User: The target is an N-acetyltransferase domain-containing protein from Agaricineae: MPHIEDNGQDVLILKISSQNTVDLRHSVLWPDMPREHVVLPEDAHGMHYGAFLPRTNQPVAVISLFRAPIPIGVLAERQTSPDGSYPPMVGEDTVRFRKFACNPQYQGRGIGTQLLRYALSMARSELGVTIAWCDARRATQEWYAKRGFVPFGDTFFKGPVEYVRMKLDLDASVDVPRKPRTRVEDV

The starting minibinder has 67 residues: SEDDLAEFDSAALTEHQAKILIRWVKEMIKEGELNKSTIKSILEVLKNNPFSEADTEAILRLIEESQ

This is the structural model for those sequences.
């Protein structure tokens, strides 16, 4: 029998229902809140993905994607149009991802990177989006920066947790050489 | 950047996922784990993911031949 080392074993990344994201969203992101805290009103209109290992019936990482415009400035604070007329947002070309969570037991294996890459690739091909963005926990900012994301806007708090918005130009980053990397946390 | 996020070839990524799924279905058959519940799950996966017709047919054939 071959020795089954899964250090380089591929994960299976699949589109899943929003219900199949809830357990991991809850346990990883908001374990001290009621389960309904991690259910999003927009889940019905989202694209949801999970990463699976062999012999698992629950995903070890999840992510959810929604068409949503980048908040420009501090939501409509602009100098050029104080009368309520705003510069056009790049909302038709943007996808927001949320509730990006990886089971702590499986972090450090590149699973989060593979899941994010797959989900964003599907969003790009299926929705025609060119920019991805998220509310990243401040502690994960460097993880996203190493993957080509840049911060924008001011930091802010969701409960006791500090966040920063991060964005990636999907077309500008396609040719950058790289190596998969580790830990993922959600916004 | 050291991540694979610089490469968003959805067709190549989908083909890779199909290879993994085929391997896992073969392993389920070998281990006697292909039952009504797991077959239903595989069929739902095929319905909701953009695998090629060839890969879809290969997986369906594996299921049929195991029954």
């Amino acid at each position: 029998m071959p020795h089954i080392e899964d250090n380089g074993q591929d994960v299976l990344i699949l589109k899943i229902s929003s219900q199949n994201t809830v357990d991991l969203r809850h346990s990883v992101l908001w374990p001290d809140m009621p389960r309904e805290h991690v259910v999003l009103p927009e889940d019905a209109h989202g694209m949801h993905y999970g990463a699976f290992l062999p012999r698992t019936n629950q995903p070890v990482a999840v992510i959810s994607l929604f068409r949503a415009p980048i908040p420009i400035g501090v939501l409509a604070e602009r100098q050029t149009s104080p009368d309520g007329s705003y510069p056009p947002m790049v909302g038709e070309d943007t996808v927001r991802f949320r509730k990006f969570a990886c089971n702590p037991q499986y972090q450090g294996r590149g699973i989060g990177t593979q899941l994010l890459r797959y989900a964003l690739s599907m969003a790009r091909s299926e929705l025609g989006v060119t920019i991805a963005w998220c509310d990243a926990r401040r502690a994960t900012q460097e993880w996203y920066a190493k993957r080509g994301f840049v911060p924008f806007g001011d930091t802010f708090f969701k409960g006791p947790v500090e966040y920063v918005r991060m964005k990636l130009d999907l077309d500008a980053s396609v040719d950058v050489p790289r190596k998969p990397r580790t830990r993922v946390e959600d916004v | 950047s050291e991540d694979d996020l610089a490469e968003f070839d959805s067709a190549a990524l989908t083909e890779h996922q199909a290879k993994i799924l085929i391997r896992w279905v073969k392993e389920m058959i070998k281990e006697g784990e292909l039952n009504k519940s797991t077959i239903k799950s595989i069929l739902e996966v095929l319905k909701n993911n953009p695998f090629s017709e060839a890969d879809t047919e290969a997986i369906l054939r594996l299921i049929e031949e195991s029954q």

Where does it sit?

Model: Its opening loop lies along the target helix carrying Arg117 and Ser121. Its first helix crosses the target strand around Leu12, and its second meets target Leu14. All structures and effects on binding described here come from computation rather than experiment.

User: What does glutamate 7 to isoleucine do?

Model: This candidate is predicted to bind more tightly and becomes the parent, the design that further edits build on. The loop residue trades a salt bridge with target Arg117 for packing against Ser121, Leu170, Ser173 and Val174, and the binder shifts. Covering that partly nonpolar patch probably outweighs the lost charge pairing.

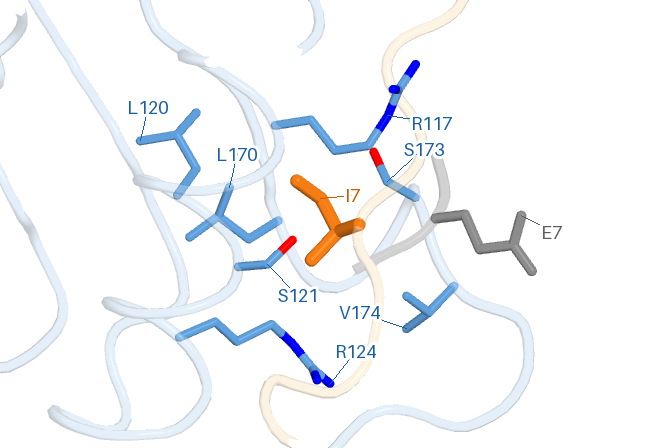
Glutamate 7 (gray) to isoleucine (orange), with target residues including Arg117, Leu170 and Val174 in blue. These views use one predicted model apiece and draw its polar contacts as dashes; a bond that most other predictions lack is treated as absent in the text.

User: And leucine 5 to glutamine?

Model: Predicted binding is weaker, so the parent stands. In the loop, Leu5 rests against target Leu116, Arg117 and Arg147, whereas glutamine reaches only Val174. The pose moves and binder Ile7 loses much of its packing, suggesting that a nonpolar residue here holds the loop in place.

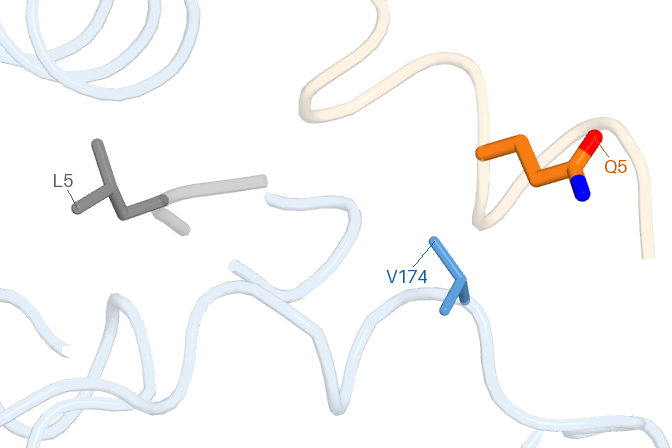
Leucine 5 to glutamine near target Val174, with the parent overlaid on the new pose.

User: What about tryptophan 24 to valine?

Model: It is predicted to bind much more weakly and is dropped. From the first helix, Trp24 spans target Leu12, Phe52, Leu53 and Pro54. The candidate has no reliable placement, but valine is presumably too small to cover this broad hydrophobic patch.

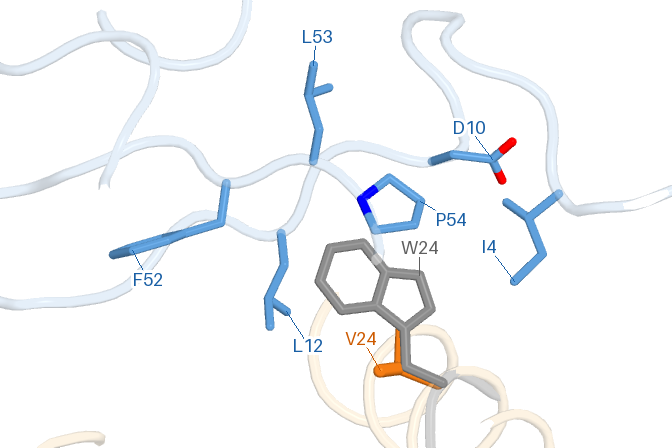
Tryptophan 24 to valine, overlaid on the parent's pose by target Leu12, Phe52 and Pro54.

User: Suppose we combine leucine 5 to tyrosine, phenylalanine 8 to tryptophan and leucine 13 to tyrosine?

Model: The combination is predicted to bind more weakly, and none of it is kept. Trp8 gains packing against target Leu120, Leu168 and their neighbors, and Tyr13 trades target Met122 for Arg117 and Ser121. However, Tyr5 leaves leucine's site and only grazes target Val176, while binder Ile7 loses contacts. The larger rings may displace the loop, though no single edit can be blamed.

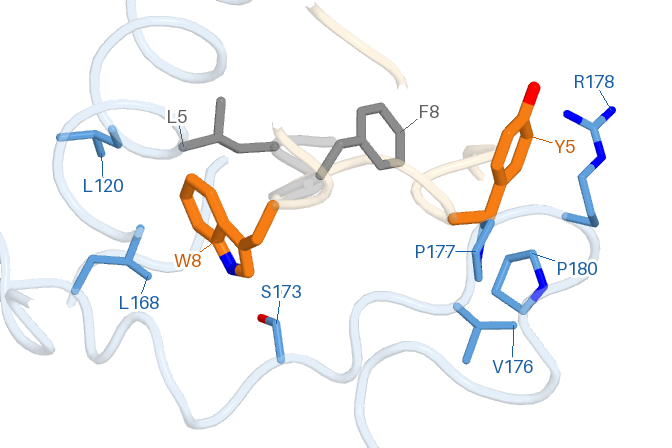
Phenylalanine 8 to tryptophan and leucine 5 to tyrosine, with target Leu120, Leu168 and Val176.

User: How does leucine 21 to tyrosine fare?

Model: Far weaker binding is predicted, so Leu21 stays. It sits in the first helix against target Leu12. The candidate cannot be placed with confidence; perhaps the long, polar-tipped ring does not fit this leucine-to-leucine contact.

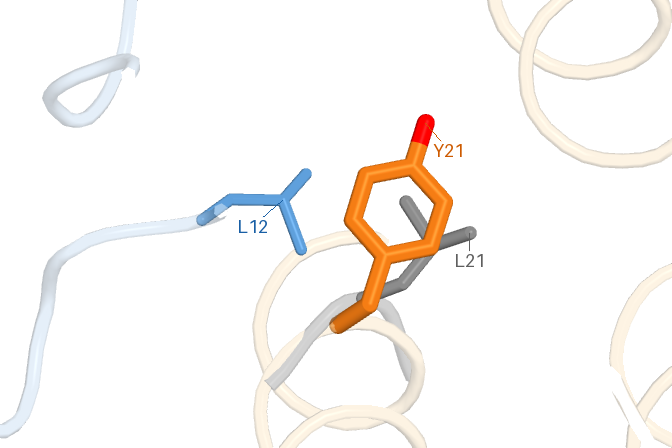
Leucine 21 to tyrosine beside target Leu12, overlaid on the parent's pose.

User: And isoleucine 20 to serine?

Model: This one is predicted to bind much more weakly and is discarded. Ile20 also presses on target Leu12, which serine hardly reaches. A small polar side chain probably leaves that hydrophobic surface poorly covered.

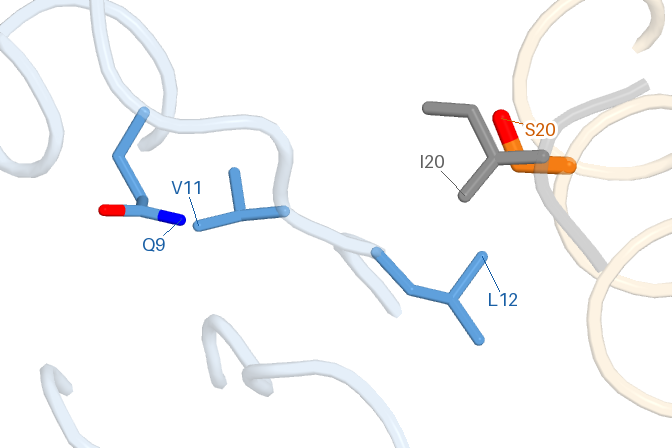
Isoleucine 20 to serine, with target Gln9, Val11 and Leu12.

User: What happens with arginine 23 to isoleucine?

Model: The prediction is weaker binding, leaving the parent unchanged. Arg23, on the first helix, forms a salt bridge with target Asp10. Isoleucine makes no lasting contact, so the position seems to benefit from reach and positive charge.

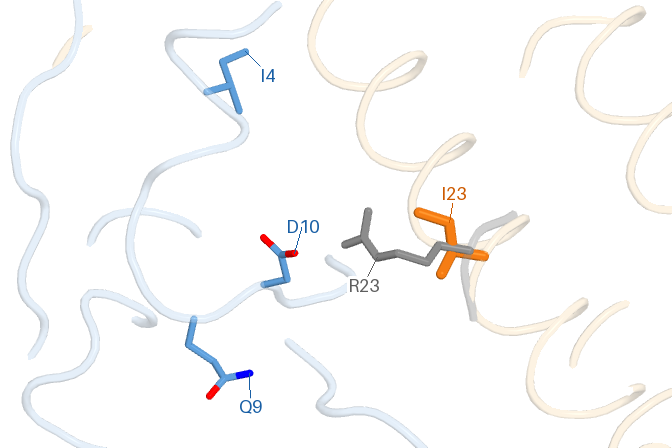
Arginine 23 to isoleucine, with target Ile4, Gln9 and Asp10.

User: How about glutamate 2 to serine, aspartate 3 to leucine and serine 10 to alanine?

Model: Predicted binding is about the same, and the parent is retained. Position 2 only brushes the target either way. Leu3 gives up a salt bridge to target Arg147, and Ala10 loses a hydrogen bond to target Ser125 while still touching Met122. Those polar links may add little, or the edits may offset one another.

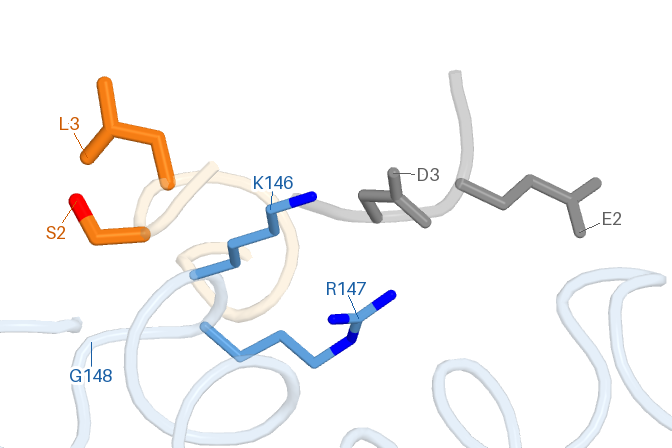
Glutamate 2 to serine and aspartate 3 to leucine near target Lys146 and Arg147, with the parent overlaid on the new pose.

User: And glutamate 2 to threonine, valine 45 to methionine and phenylalanine 51 to leucine?

Model: Together they are predicted to bind far more weakly, so all are dropped. In the second helix, Met45 keeps target Leu14 and adds Leu12. Thr2 and Leu51 lose faint contacts with target Arg147 and Leu14, respectively. The binder shifts, and its Leu13 and Thr14 come off target Met122, but the responsible edit is unclear.

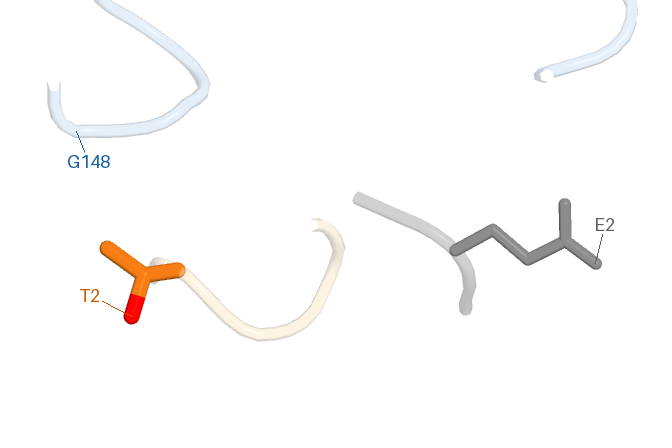
Glutamate 2 to threonine near target Gly148, with the parent overlaid on the new pose.

User: What of alanine 6 to glutamine, aspartate 9 to glutamate and lysine 30 to glutamate?

Model: The candidate is predicted to bind about as tightly as the parent, which stays. Position 6 still hydrogen-bonds to target Arg117 through its backbone, position 9 skims target Arg124 instead of Ser125, and position 30 has no stable contact either way. These side chains appear peripheral.

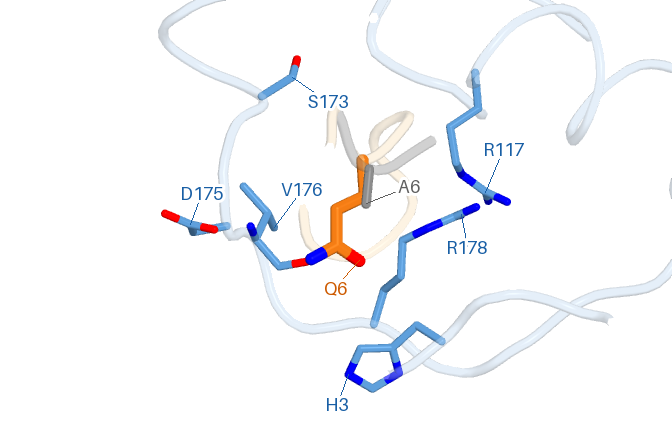
Alanine 6 to glutamine, with target Arg117, Ser173 and Val176.

User: What does leucine 13 to tryptophan do?

Model: It makes predicted binding much weaker and is not kept. On the first helix, Leu13 lies against target Tyr118 and Met122; tryptophan exchanges Met122 for Arg117. The pose changes, costing binder Ala6 its hydrogen bond and Ile7 some packing. As with the earlier tyrosine here, a large ring may be too bulky.

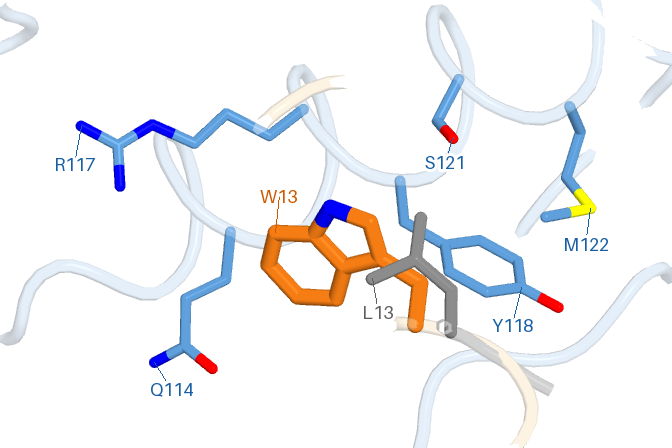
Leucine 13 to tryptophan, with target Arg117, Tyr118 and Met122.

User: And aspartate 4 to isoleucine, glutamine 17 to asparagine and phenylalanine 51 to histidine?

Model: This candidate is predicted to bind much more weakly and is set aside, with no dependable pose. In the parent, Asp4's backbone bonds to target Arg117, and Phe51 grazes target Leu14. Gln17 nestles against target Leu12, Ile13 and Tyr118, hydrogen-bonding to Ile13's backbone. Shorter asparagine might miss that bond, though the edits cannot be separated.

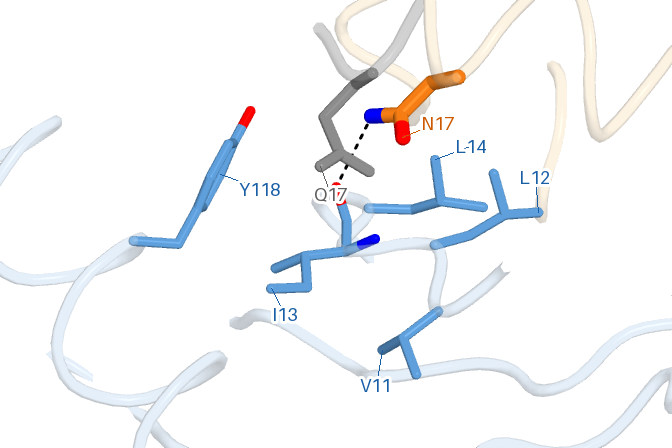
Glutamine 17 to asparagine, with target Leu12, Ile13 and Tyr118.

User: How about aspartate 4 to tyrosine?

Model: Predicted binding is essentially unchanged, so Asp4 remains. Its backbone hydrogen bond to target Arg117 gives way to one with Lys146, and binder Leu5 gains one with target Arg147. Because these bonds use the backbone, the side chain may matter little in this pose.

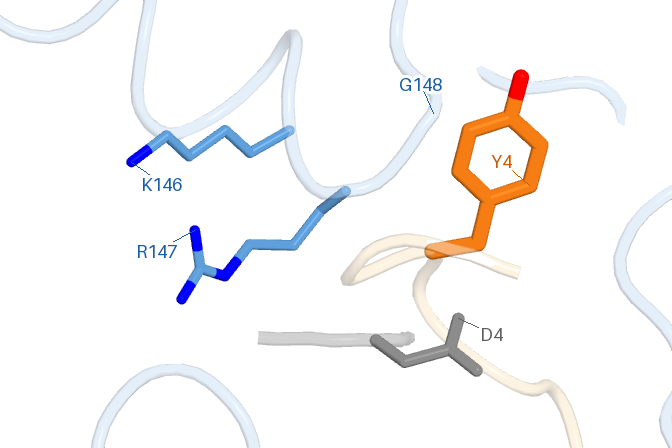
Aspartate 4 to tyrosine, with target Lys146, Arg147 and Gly148.

User: What about aspartate 3 to phenylalanine, leucine 5 to phenylalanine and glutamate 27 to arginine?

Model: The candidate is predicted to bind more tightly, and all three edits enter the parent. Phe3 replaces a salt bridge to target Arg147 with packing on Thr113, Leu116, Arg117, Leu120, Arg147 and Leu168, roughly where binder Leu5 sits in the earlier pose. Phe5 moves along to target Arg117, Leu120, Ser121, Arg124 and Leu170, taking over some of binder Ile7's contacts. Arg27 turns a salt bridge with target Arg55 into a close meeting of positive charges. The aromatic packing plausibly outweighs that repulsion, but no edit is tested alone.

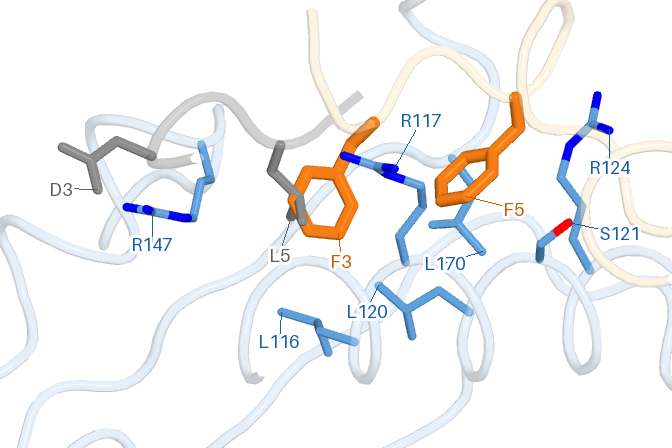
Aspartate 3 and leucine 5 to phenylalanine near target Leu116, Arg117 and Leu120, with the previous parent overlaid on the new pose.

User: And glutamate 2 to tyrosine, phenylalanine 3 to valine and isoleucine 20 to methionine?

Model: Weaker binding is predicted, so the parent holds. Tyr2 loses glutamate's links to target Thr113, Arg117 and Arg147. Val3 retreats to target Lys146 and Arg147, while binder Phe5 slides toward the vacated site. Met20 keeps target Leu12 but swaps Asp10 for Val11. Losing a ring may explain the decline, though the other edits could contribute.

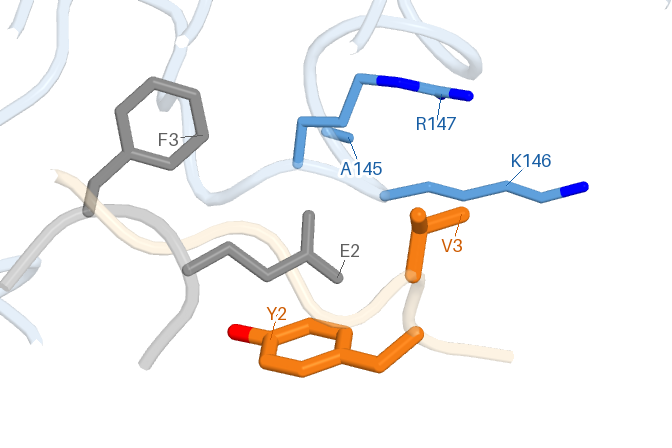
Phenylalanine 3 to valine and glutamate 2 to tyrosine near target Lys146 and Arg147, with the parent overlaid on the new pose.

User: Which design comes out best?

Model: The one carrying Phe3, Phe5, Ile7 and Arg27 is predicted to bind much more tightly than the start: SEFDFAIFDSAALTEHQAKILIRWVKRMIKEGELNKSTIKSILEVLKNNPFSEADTEAILRLIEESQ

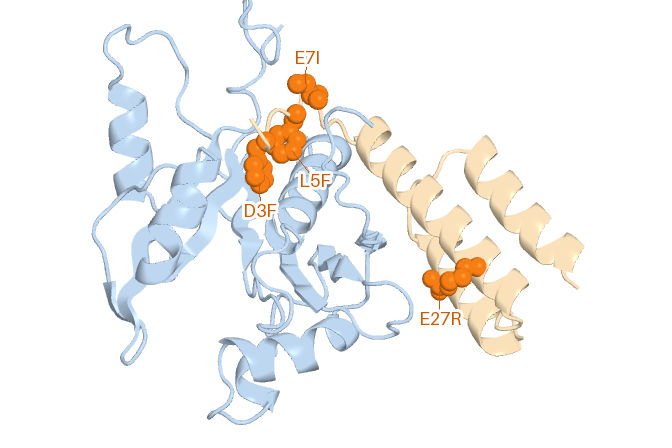
The final complex, with the target pale blue, the binder pale orange and changed side chains as orange spheres.

User: What does this target want from a binder?

Model: The predictions favor hydrophobic loop residues against the target surface around Leu116, Leu120 and Leu170. Ile7 helps in the earlier pose, and Phe3 with Phe5 covers this area in the final one.

On the binder's first helix, they favor aliphatic Ile20 and Leu21 against target Leu12, a broad ring at Trp24, and positive Arg23 opposite target Asp10. Moderately sized Leu13 is preferred, as is hydrogen-bonding Gln17, on less direct evidence. Binder positions 4, 6, 9 and 30 look more tolerant.

They disfavor shrinking binder positions 20 or 24, placing large rings at 13 or 21, and putting polar glutamine at 5.